Side-chain replacements in a minibinder against a Trm112p-domain protein

Target, a Trm112p-domain-containing protein from Basidiomycota: MVRLITHNILACHVKGCTSNNFPLQLQGVQIELREAEFNPEFLKTFLPKIEWKALVDTAKEARDTSLPLEQPEMLDDEFLKNLHHVLLEIHIEEGTMICPNCKHNYPISNGIPNMLLAEHEVG

Starting minibinder, 71 residues: GNSYYERSMRLFRRAMKIVMSYKKMIKKGKKPKEAAKQLEEFVKKVEKYLEPELAQIARNITASIVKKVNQ

In silico complex, binder last:
Amino acid sequence: MVRLITHNILACHVKGCTSNNFPLQLQGVQIELREAEFNPEFLKTFLPKIEWKALVDTAKEARDTSLPLEQPEMLDDEFLKNLHHVLLEIHIEEGTMICPNCKHNYPISNGIPNMLLAEHEVG
Amino acid sequence: GNSYYERSMRLFRRAMKIVMSYKKMIKKGKKPKEAAKQLEEFVKKVEKYLEPELAQIARNITASIVKKVNQ
Repeated sequence: MVRLITHNILACHVKGCTSNNFPLQLQGVQIELREAEFNPEFLKTFLPKIEWKALVDTAKEARDTSLPLEQPEMLDDEFLKNLHHVLLEIHIEEGTMICPNCKHNYPISNGIPNMLLAEHEVG
Repeated sequence: GNSYYERSMRLFRRAMKIVMSYKKMIKKGKKPKEAAKQLEEFVKKVEKYLEPELAQIARNITASIVKKVNQ
């Protein structure tokens, strides 16, 4: 099932779509919350790889405001638990992801995205 | 404590690097079929280690590229 950590690494892959193609915009989404095992060492390792603004903005679309606007320098337990919840426990079950540049739709059904392109759309 | 998810994400990001290499070759007018074959072979090799949604994304992107280069 698409998690917000997955969304944070996806850009549009349509032919010629090379700028302003991230993050994909969510529309009509059904959110599911599913528990995942808390692993603070993974989170610390992954933290530098996160597109932070995109994650905070996307979390707000999923009705989660627990993350600070700026990535903190101190990683206390409360922050790591909130980061864990947002990255790994928020799932997109239904809806669509839309490229902010070319407006291409990537539908999500049963937690699985359809990222197939037509032949003329592939670079 | 590394999780199955960390390995899955690492392998997925390696597949996306191959996708970016393919796109750079196309932009430069180079031979895309070998990059497409490299992507297909890598994804086929690693998809069983990927979380289901990541595997589906990788398969979809790969299938789209392979279909394009073989038309």

The site combines a largely nonpolar patch around target I5, T6, I9, L10 and F42 with the target's N-terminus and its C-terminal stretch from I112 to G123. Binder helix 1 covers much of the patch with Y5, M9 and F12, while helix 3 runs from target M1 along the C-terminal stretch. All structures and binding outcomes are computed, and none has been checked by experiment. Each mutant is compared with its parent, the best design at that point.

Following Q56K, the complex is predicted to bind far more weakly. In the parent, this helix 3 glutamine rests against target I112. Lysine adds length and a positive charge there, but the mutant cannot be placed reliably on the target, so its contacts offer no explanation. The parent is retained.

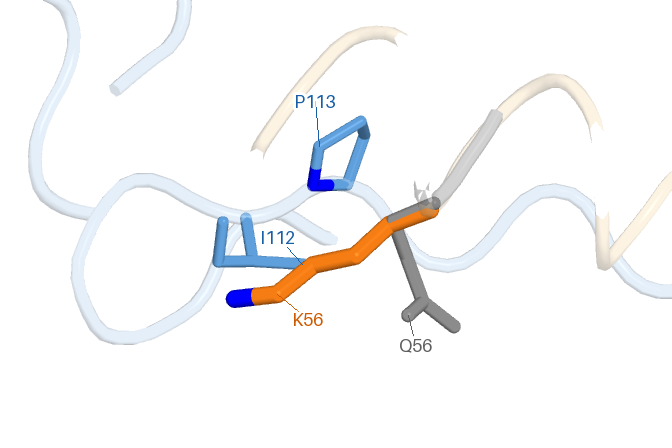
Q56K overlaid on the parent's pose near target I112 and P113, with the old side chain gray, the new one orange and target residues blue. In every panel, a dashed line is a polar contact in that particular model; the description keeps to bonds found in a majority of the models.

The N60Y and Q71N mutant is predicted to engage the target far less strongly than the parent. Binder N60 hydrogen-bonds to the backbone of target M115 and touches L116, while the terminal Q71 lies against target E119. No dependable binding mode remains, and both replacements are dropped. Losing the backbone bond is a plausible cause, although the two effects are not separated.

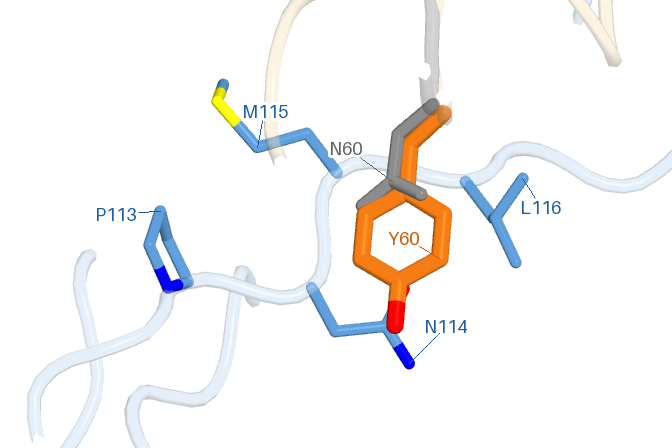
N60Y overlaid on the parent's pose, with target P113, N114, M115 and L116.

For P52E with E53K, we expect much weaker binding than the parent's. Binder P52 only grazes target I112, whereas E53 contacts target M1 and V2 and hydrogen-bonds to the M1 backbone. The mutant's position is uncertain, and it is discarded. Charge reversal near the target's N-terminus may be unfavorable, and removing proline could also alter the start of helix 3.

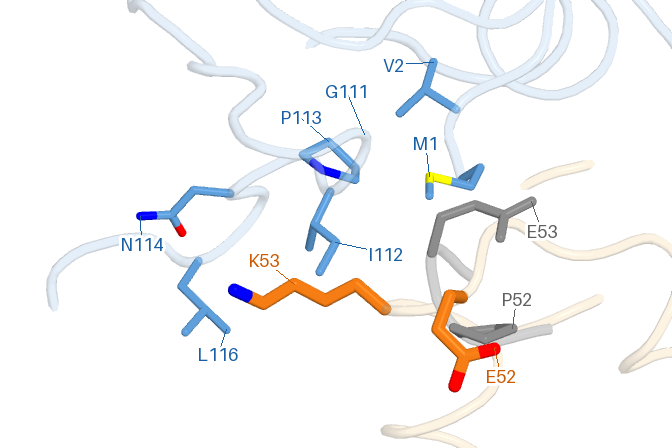
P52E and E53K, with target M1, V2, I112 and nearby residues.

Following I57L and A63R, modelled binding is severely impaired. Binder I57 sits among target L10, P113 and M115, while A63 only brushes target L116. Leucine may fit that nonpolar cluster poorly, or arginine may crowd the neighboring loop. Without a reliable complex, these possibilities remain open, and the parent stands.

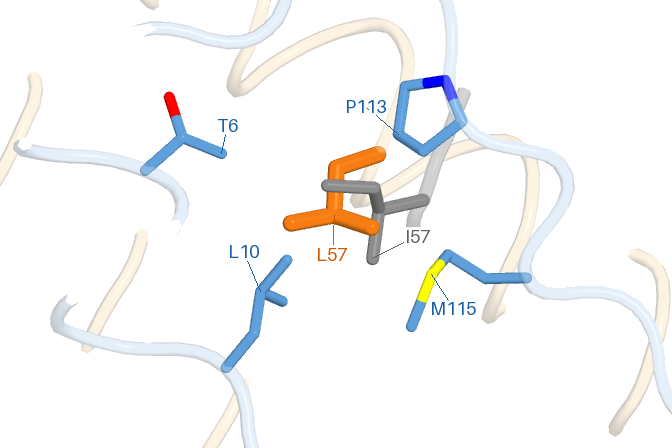
I57L, with target T6, L10, P113 and M115.

The I57V and N60E mutant is computed to bind far less strongly than the parent and is set aside. Valine shortens the side chain that meets target L10, P113 and M115, and glutamate lacks the amide with which binder N60 can donate a hydrogen bond to the target M115 backbone. Either change could explain why no convincing complex emerges.

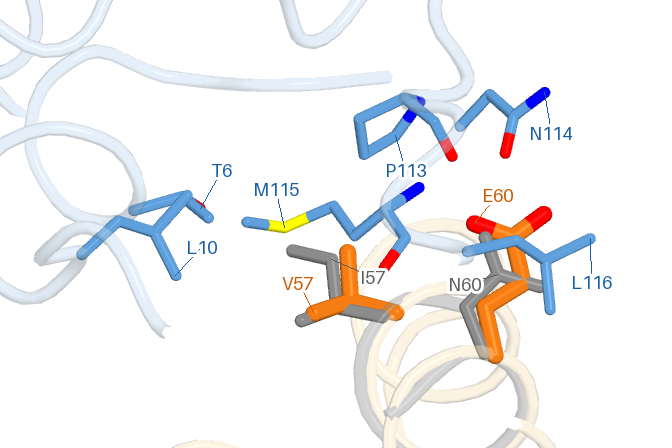
I57V and N60E overlaid on the parent's pose, with target T6, L10 and P113 through L116.

For E53Q, we expect binding far weaker than the parent's, so glutamate stays. Glutamine has nearly the same size and can still form hydrogen bonds, yet the arrangement against target M1 and V2 gives way to an uncertain placement. This single replacement suggests that the negative charge matters, perhaps because the target's amino terminus and R3 are nearby.

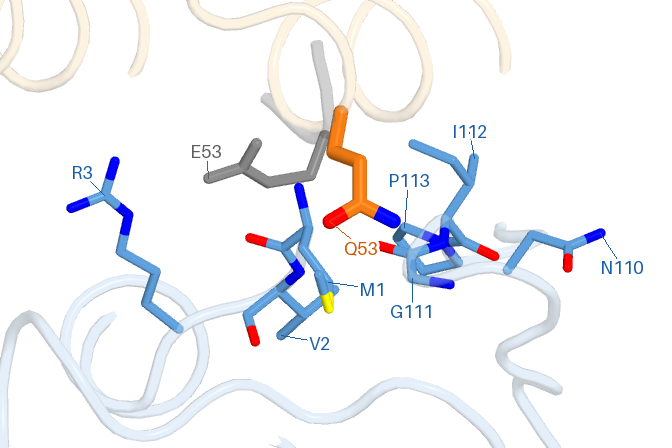
E53Q overlaid on the parent's pose, with target M1, V2, R3 and N110 through P113.

Following E53N and I57N, predicted binding falls sharply. The pair removes the charge beside target M1 and puts a polar amide where isoleucine meets target L10, P113 and M115. Both changes are plausibly costly, but the model gives no trustworthy new contacts, and neither is kept.

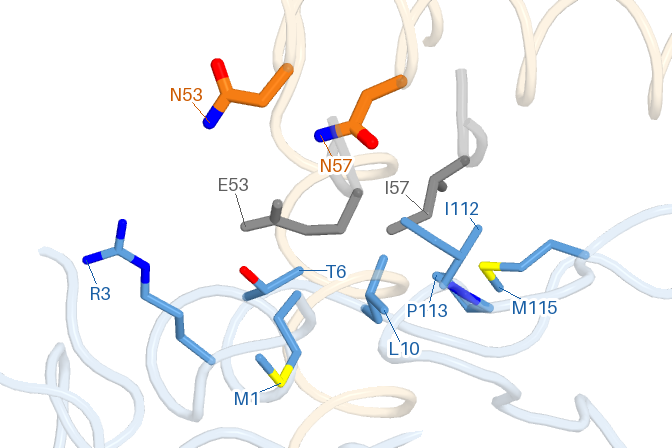
E53N and I57N overlaid on the parent's pose, with target residues including M1, R3, L10 and M115.

The E53T and A63W mutant is predicted to engage the target less strongly than the parent. The binder docks differently: T53 lacks the glutamate's contacts with target M1 and V2 and only skims R3, I5 and L88. Binder W63 lies against target I112, whereas alanine sits near L116. The new packing apparently fails to offset what is lost, and the parent is retained.

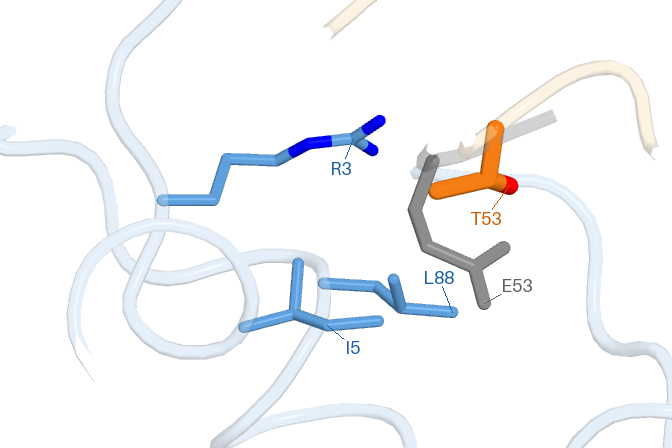
E53T with target R3, I5 and L88, the parent overlaid on the mutant's pose.

For L54Q, we expect stronger binding than the parent's. Leucine simply rests against target T6, while glutamine keeps that contact and adds a hydrogen bond, suggesting that the threonine hydroxyl favors a polar partner. Elsewhere, binder F12 gains contact with target T6, and binder R13 with target I9. Binder K23 moves its hydrogen bond from the backbone of target H13 to that of C12, and binder E53 loses its bond to target M1. This mutant becomes the parent.

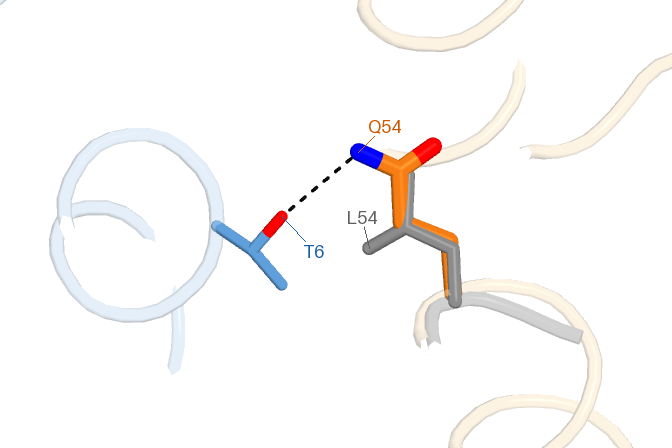
L54Q, with target T6.

Following I61A and I65L, the complex shows impaired binding in the prediction. Binder I61 leans on target H13, and I65 lightly touches target V122. The mutant adopts another orientation, with L65 against target L116 and A61 scarcely reaching it. Lost bulk at position 61 may contribute, though it is not tested alone. Neither replacement is carried forward.

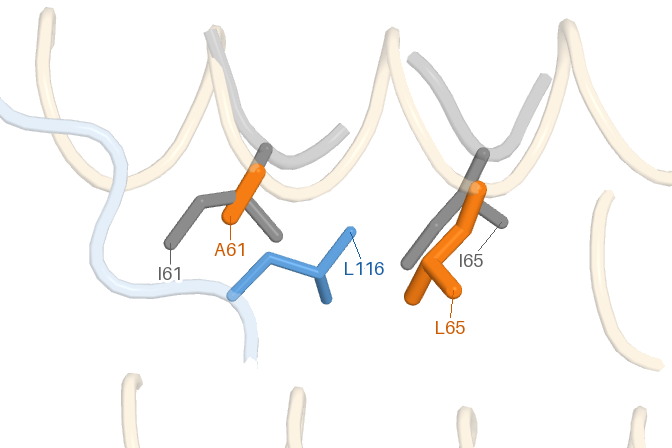
I61A and I65L with target L116, the parent overlaid on the mutant's pose.

The F12M and E53F mutant is modelled as binding far less strongly than the parent. Binder F12 covers target T6, I9 and L10, and in this parent E53 touches target M1 and V2 and hydrogen-bonds to T6. The mutant has no well-defined placement and is dropped. Loss of the acid fits the earlier results at position 53, but loss of the ring at position 12 may also matter.

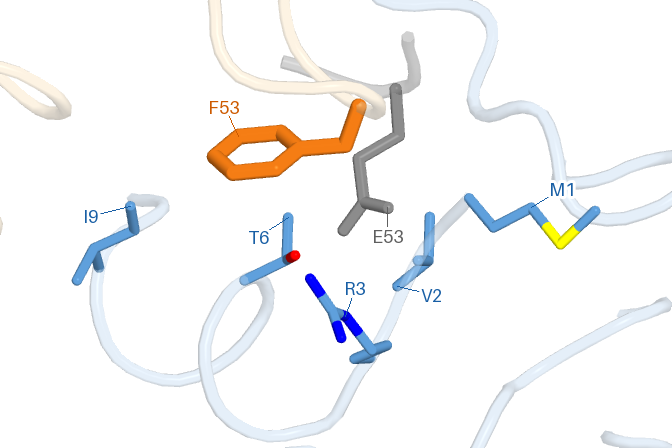
E53F, with target M1, V2, R3, T6 and I9.

For E6R with E53D, we expect binding on par with the parent's. Binder R6 lies against target F42 as the glutamate does. Binder D53 preserves the contacts with target M1 and V2 and the hydrogen bond to T6, and adds a bond to the R3 backbone. Binder Q56 also gains contact with target P113. Tolerance of the shorter acid suggests that charge matters more than length at position 53. The parent is unchanged.

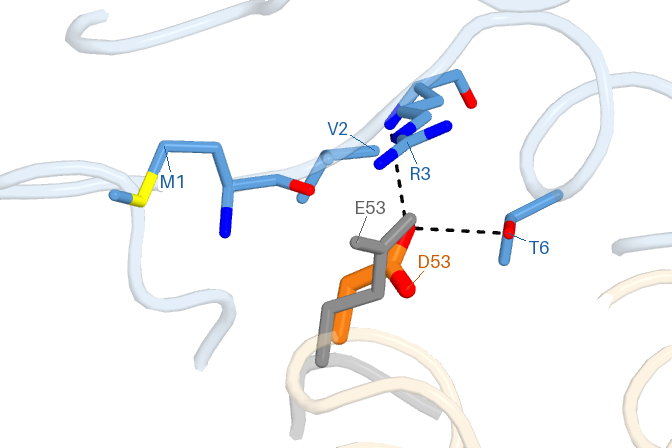
E53D, with target M1, V2, R3 and T6.

Following M16E, computed binding is greatly impaired, and methionine is retained. This helix 1 residue makes only marginal contact with target I9 and L10, so lost packing hardly explains why the mutant cannot be docked with confidence. A likelier cost is placing a charge beside nonpolar residues, where it would be poorly hydrated.

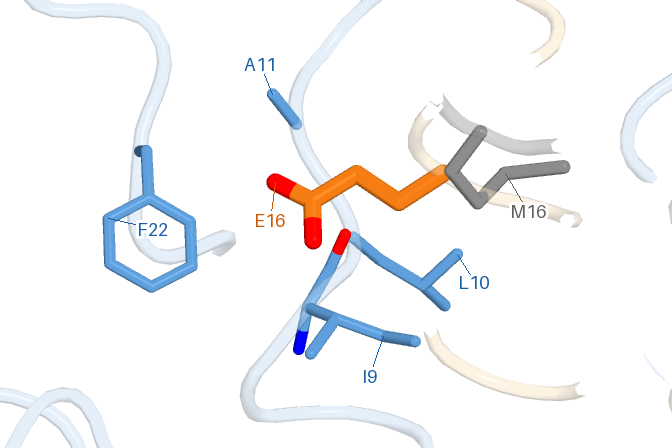
M16E overlaid on the parent's pose, with target I9, L10, A11 and F22.

The N60Y mutant is predicted to engage the target less strongly than the parent. Tyrosine spreads along target I112 through L116, and binder Y22 gains contact with target V122, but the hydrogen bond to the target M115 backbone disappears. Broader packing seems a poor substitute for that bond, and asparagine stays.

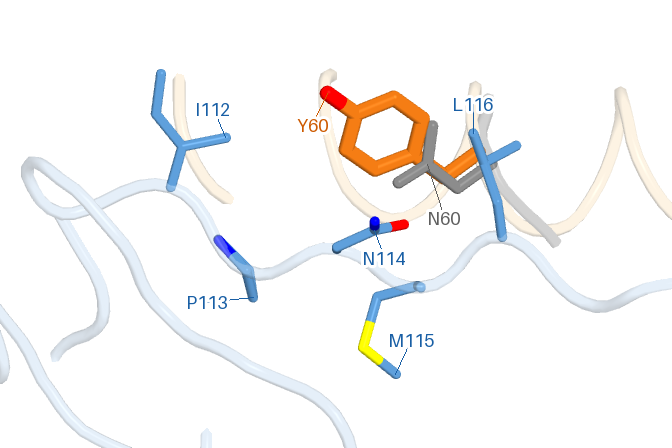
N60Y, with target I112 through L116.

For Q54H with Q56K, we expect much stronger binding than the parent's. Binder H54 maintains the packing and hydrogen bond with target T6, and K56 still lies against target I112. The contacts change elsewhere: binder E6 hydrogen-bonds to target N39, binder E53 regains its bond to the target M1 backbone, and binder S64 shifts its packing from target L117 to V122. Q56K alone is strongly unfavorable in the starting design, so its effect appears to depend on position 54. Histidine is not tested alone, and the gain belongs to the pair. Both replacements enter the new parent.

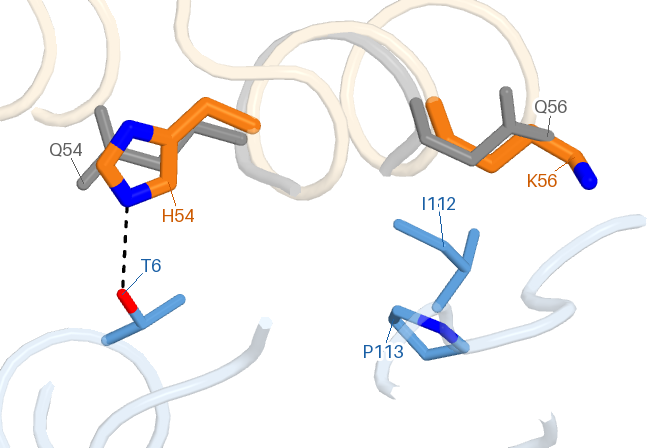
Q54H and Q56K, with target T6, I112 and P113.

Following E6Q, predicted binding is essentially unchanged. Glutamine stays against target F42 but loses the hydrogen bond to target N39, while binder M9 gains contact with target T6. Neither that bond nor the charge at position 6 appears essential. The parent is kept.

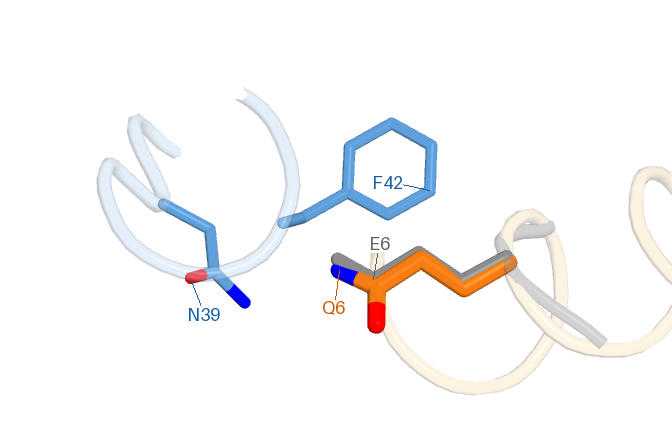
E6Q, with target N39 and F42.

The N60I mutant is computed to engage the target far less strongly than the parent and is discarded. Isoleucine's branched, nonpolar side chain cannot reproduce the hydrogen bond to the target M115 backbone, and no reliable complex is obtained. Together with the tyrosine and glutamate mutants, this points to a preference for a small, neutral hydrogen-bonding group.

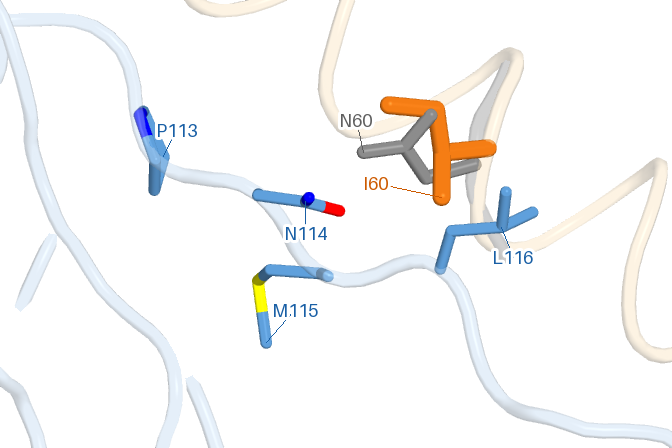
N60I overlaid on the parent's pose, with target P113 through L116.

For R13K with S64R, we expect far weaker binding than the parent's. Binder R13 contacts target I9 and K49, despite sharing the latter's charge, and binder S64 hydrogen-bonds to the target L117 backbone and touches V122. Lysine preserves the positive charge, while arginine may be too large for the serine's place. The mutant's placement is too uncertain to assign the loss to either, and neither is adopted.

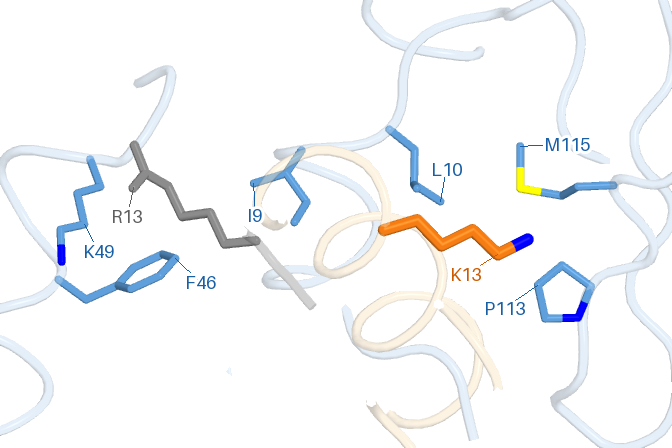
R13K overlaid on the parent's pose, with target residues including I9, L10, F46 and K49.

The best design overall carries L54H and Q56K relative to the start. Its interface is modelled with confidence, and its predicted binding is far stronger than the starting design's.

Final sequence: GNSYYERSMRLFRRAMKIVMSYKKMIKKGKKPKEAAKQLEEFVKKVEKYLEPEHAKIARNITASIVKKVNQ

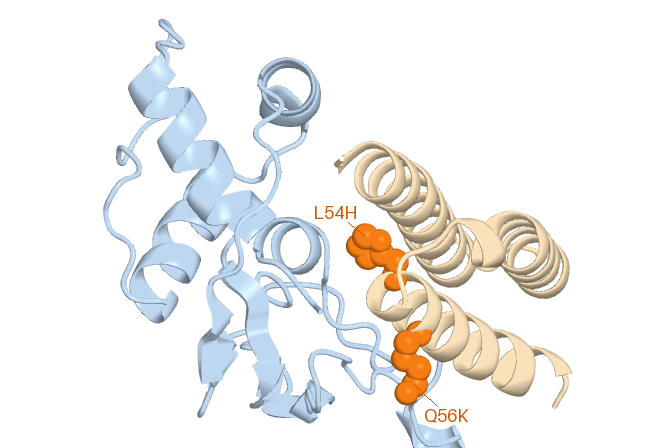
The whole final complex, with the target pale blue, the binder pale orange and the changed side chains, H54 and K56, as orange spheres.

The predictions favor a binder whose helix 3 combines nonpolar packing with hydrogen bonds to the target's loop backbone. Position 53 favors an acid, glutamate or aspartate, beside the target's N-terminus. Position 54 favors a polar partner for target T6, with histidine faring best when accompanied by K56 against target I112. Position 60 favors asparagine, bonded to the target M115 backbone. Paired replacements also suggest, less firmly, keeping binder I57 among target L10, P113 and M115, binder I61 against target H13, and the small binder S64 beside the target L117 backbone.

On helix 1, the favored models cover the patch around target I5, I9 and L10 with the aromatic and nonpolar side chains of Y5, M9 and F12, while position 6 accommodates acidic, neutral or basic residues. The predictions argue against removing or reversing the charge at position 53, introducing an acid at 16, placing bulky or nonpolar side chains at 60, and using lysine at 56 while 54 is still leucine.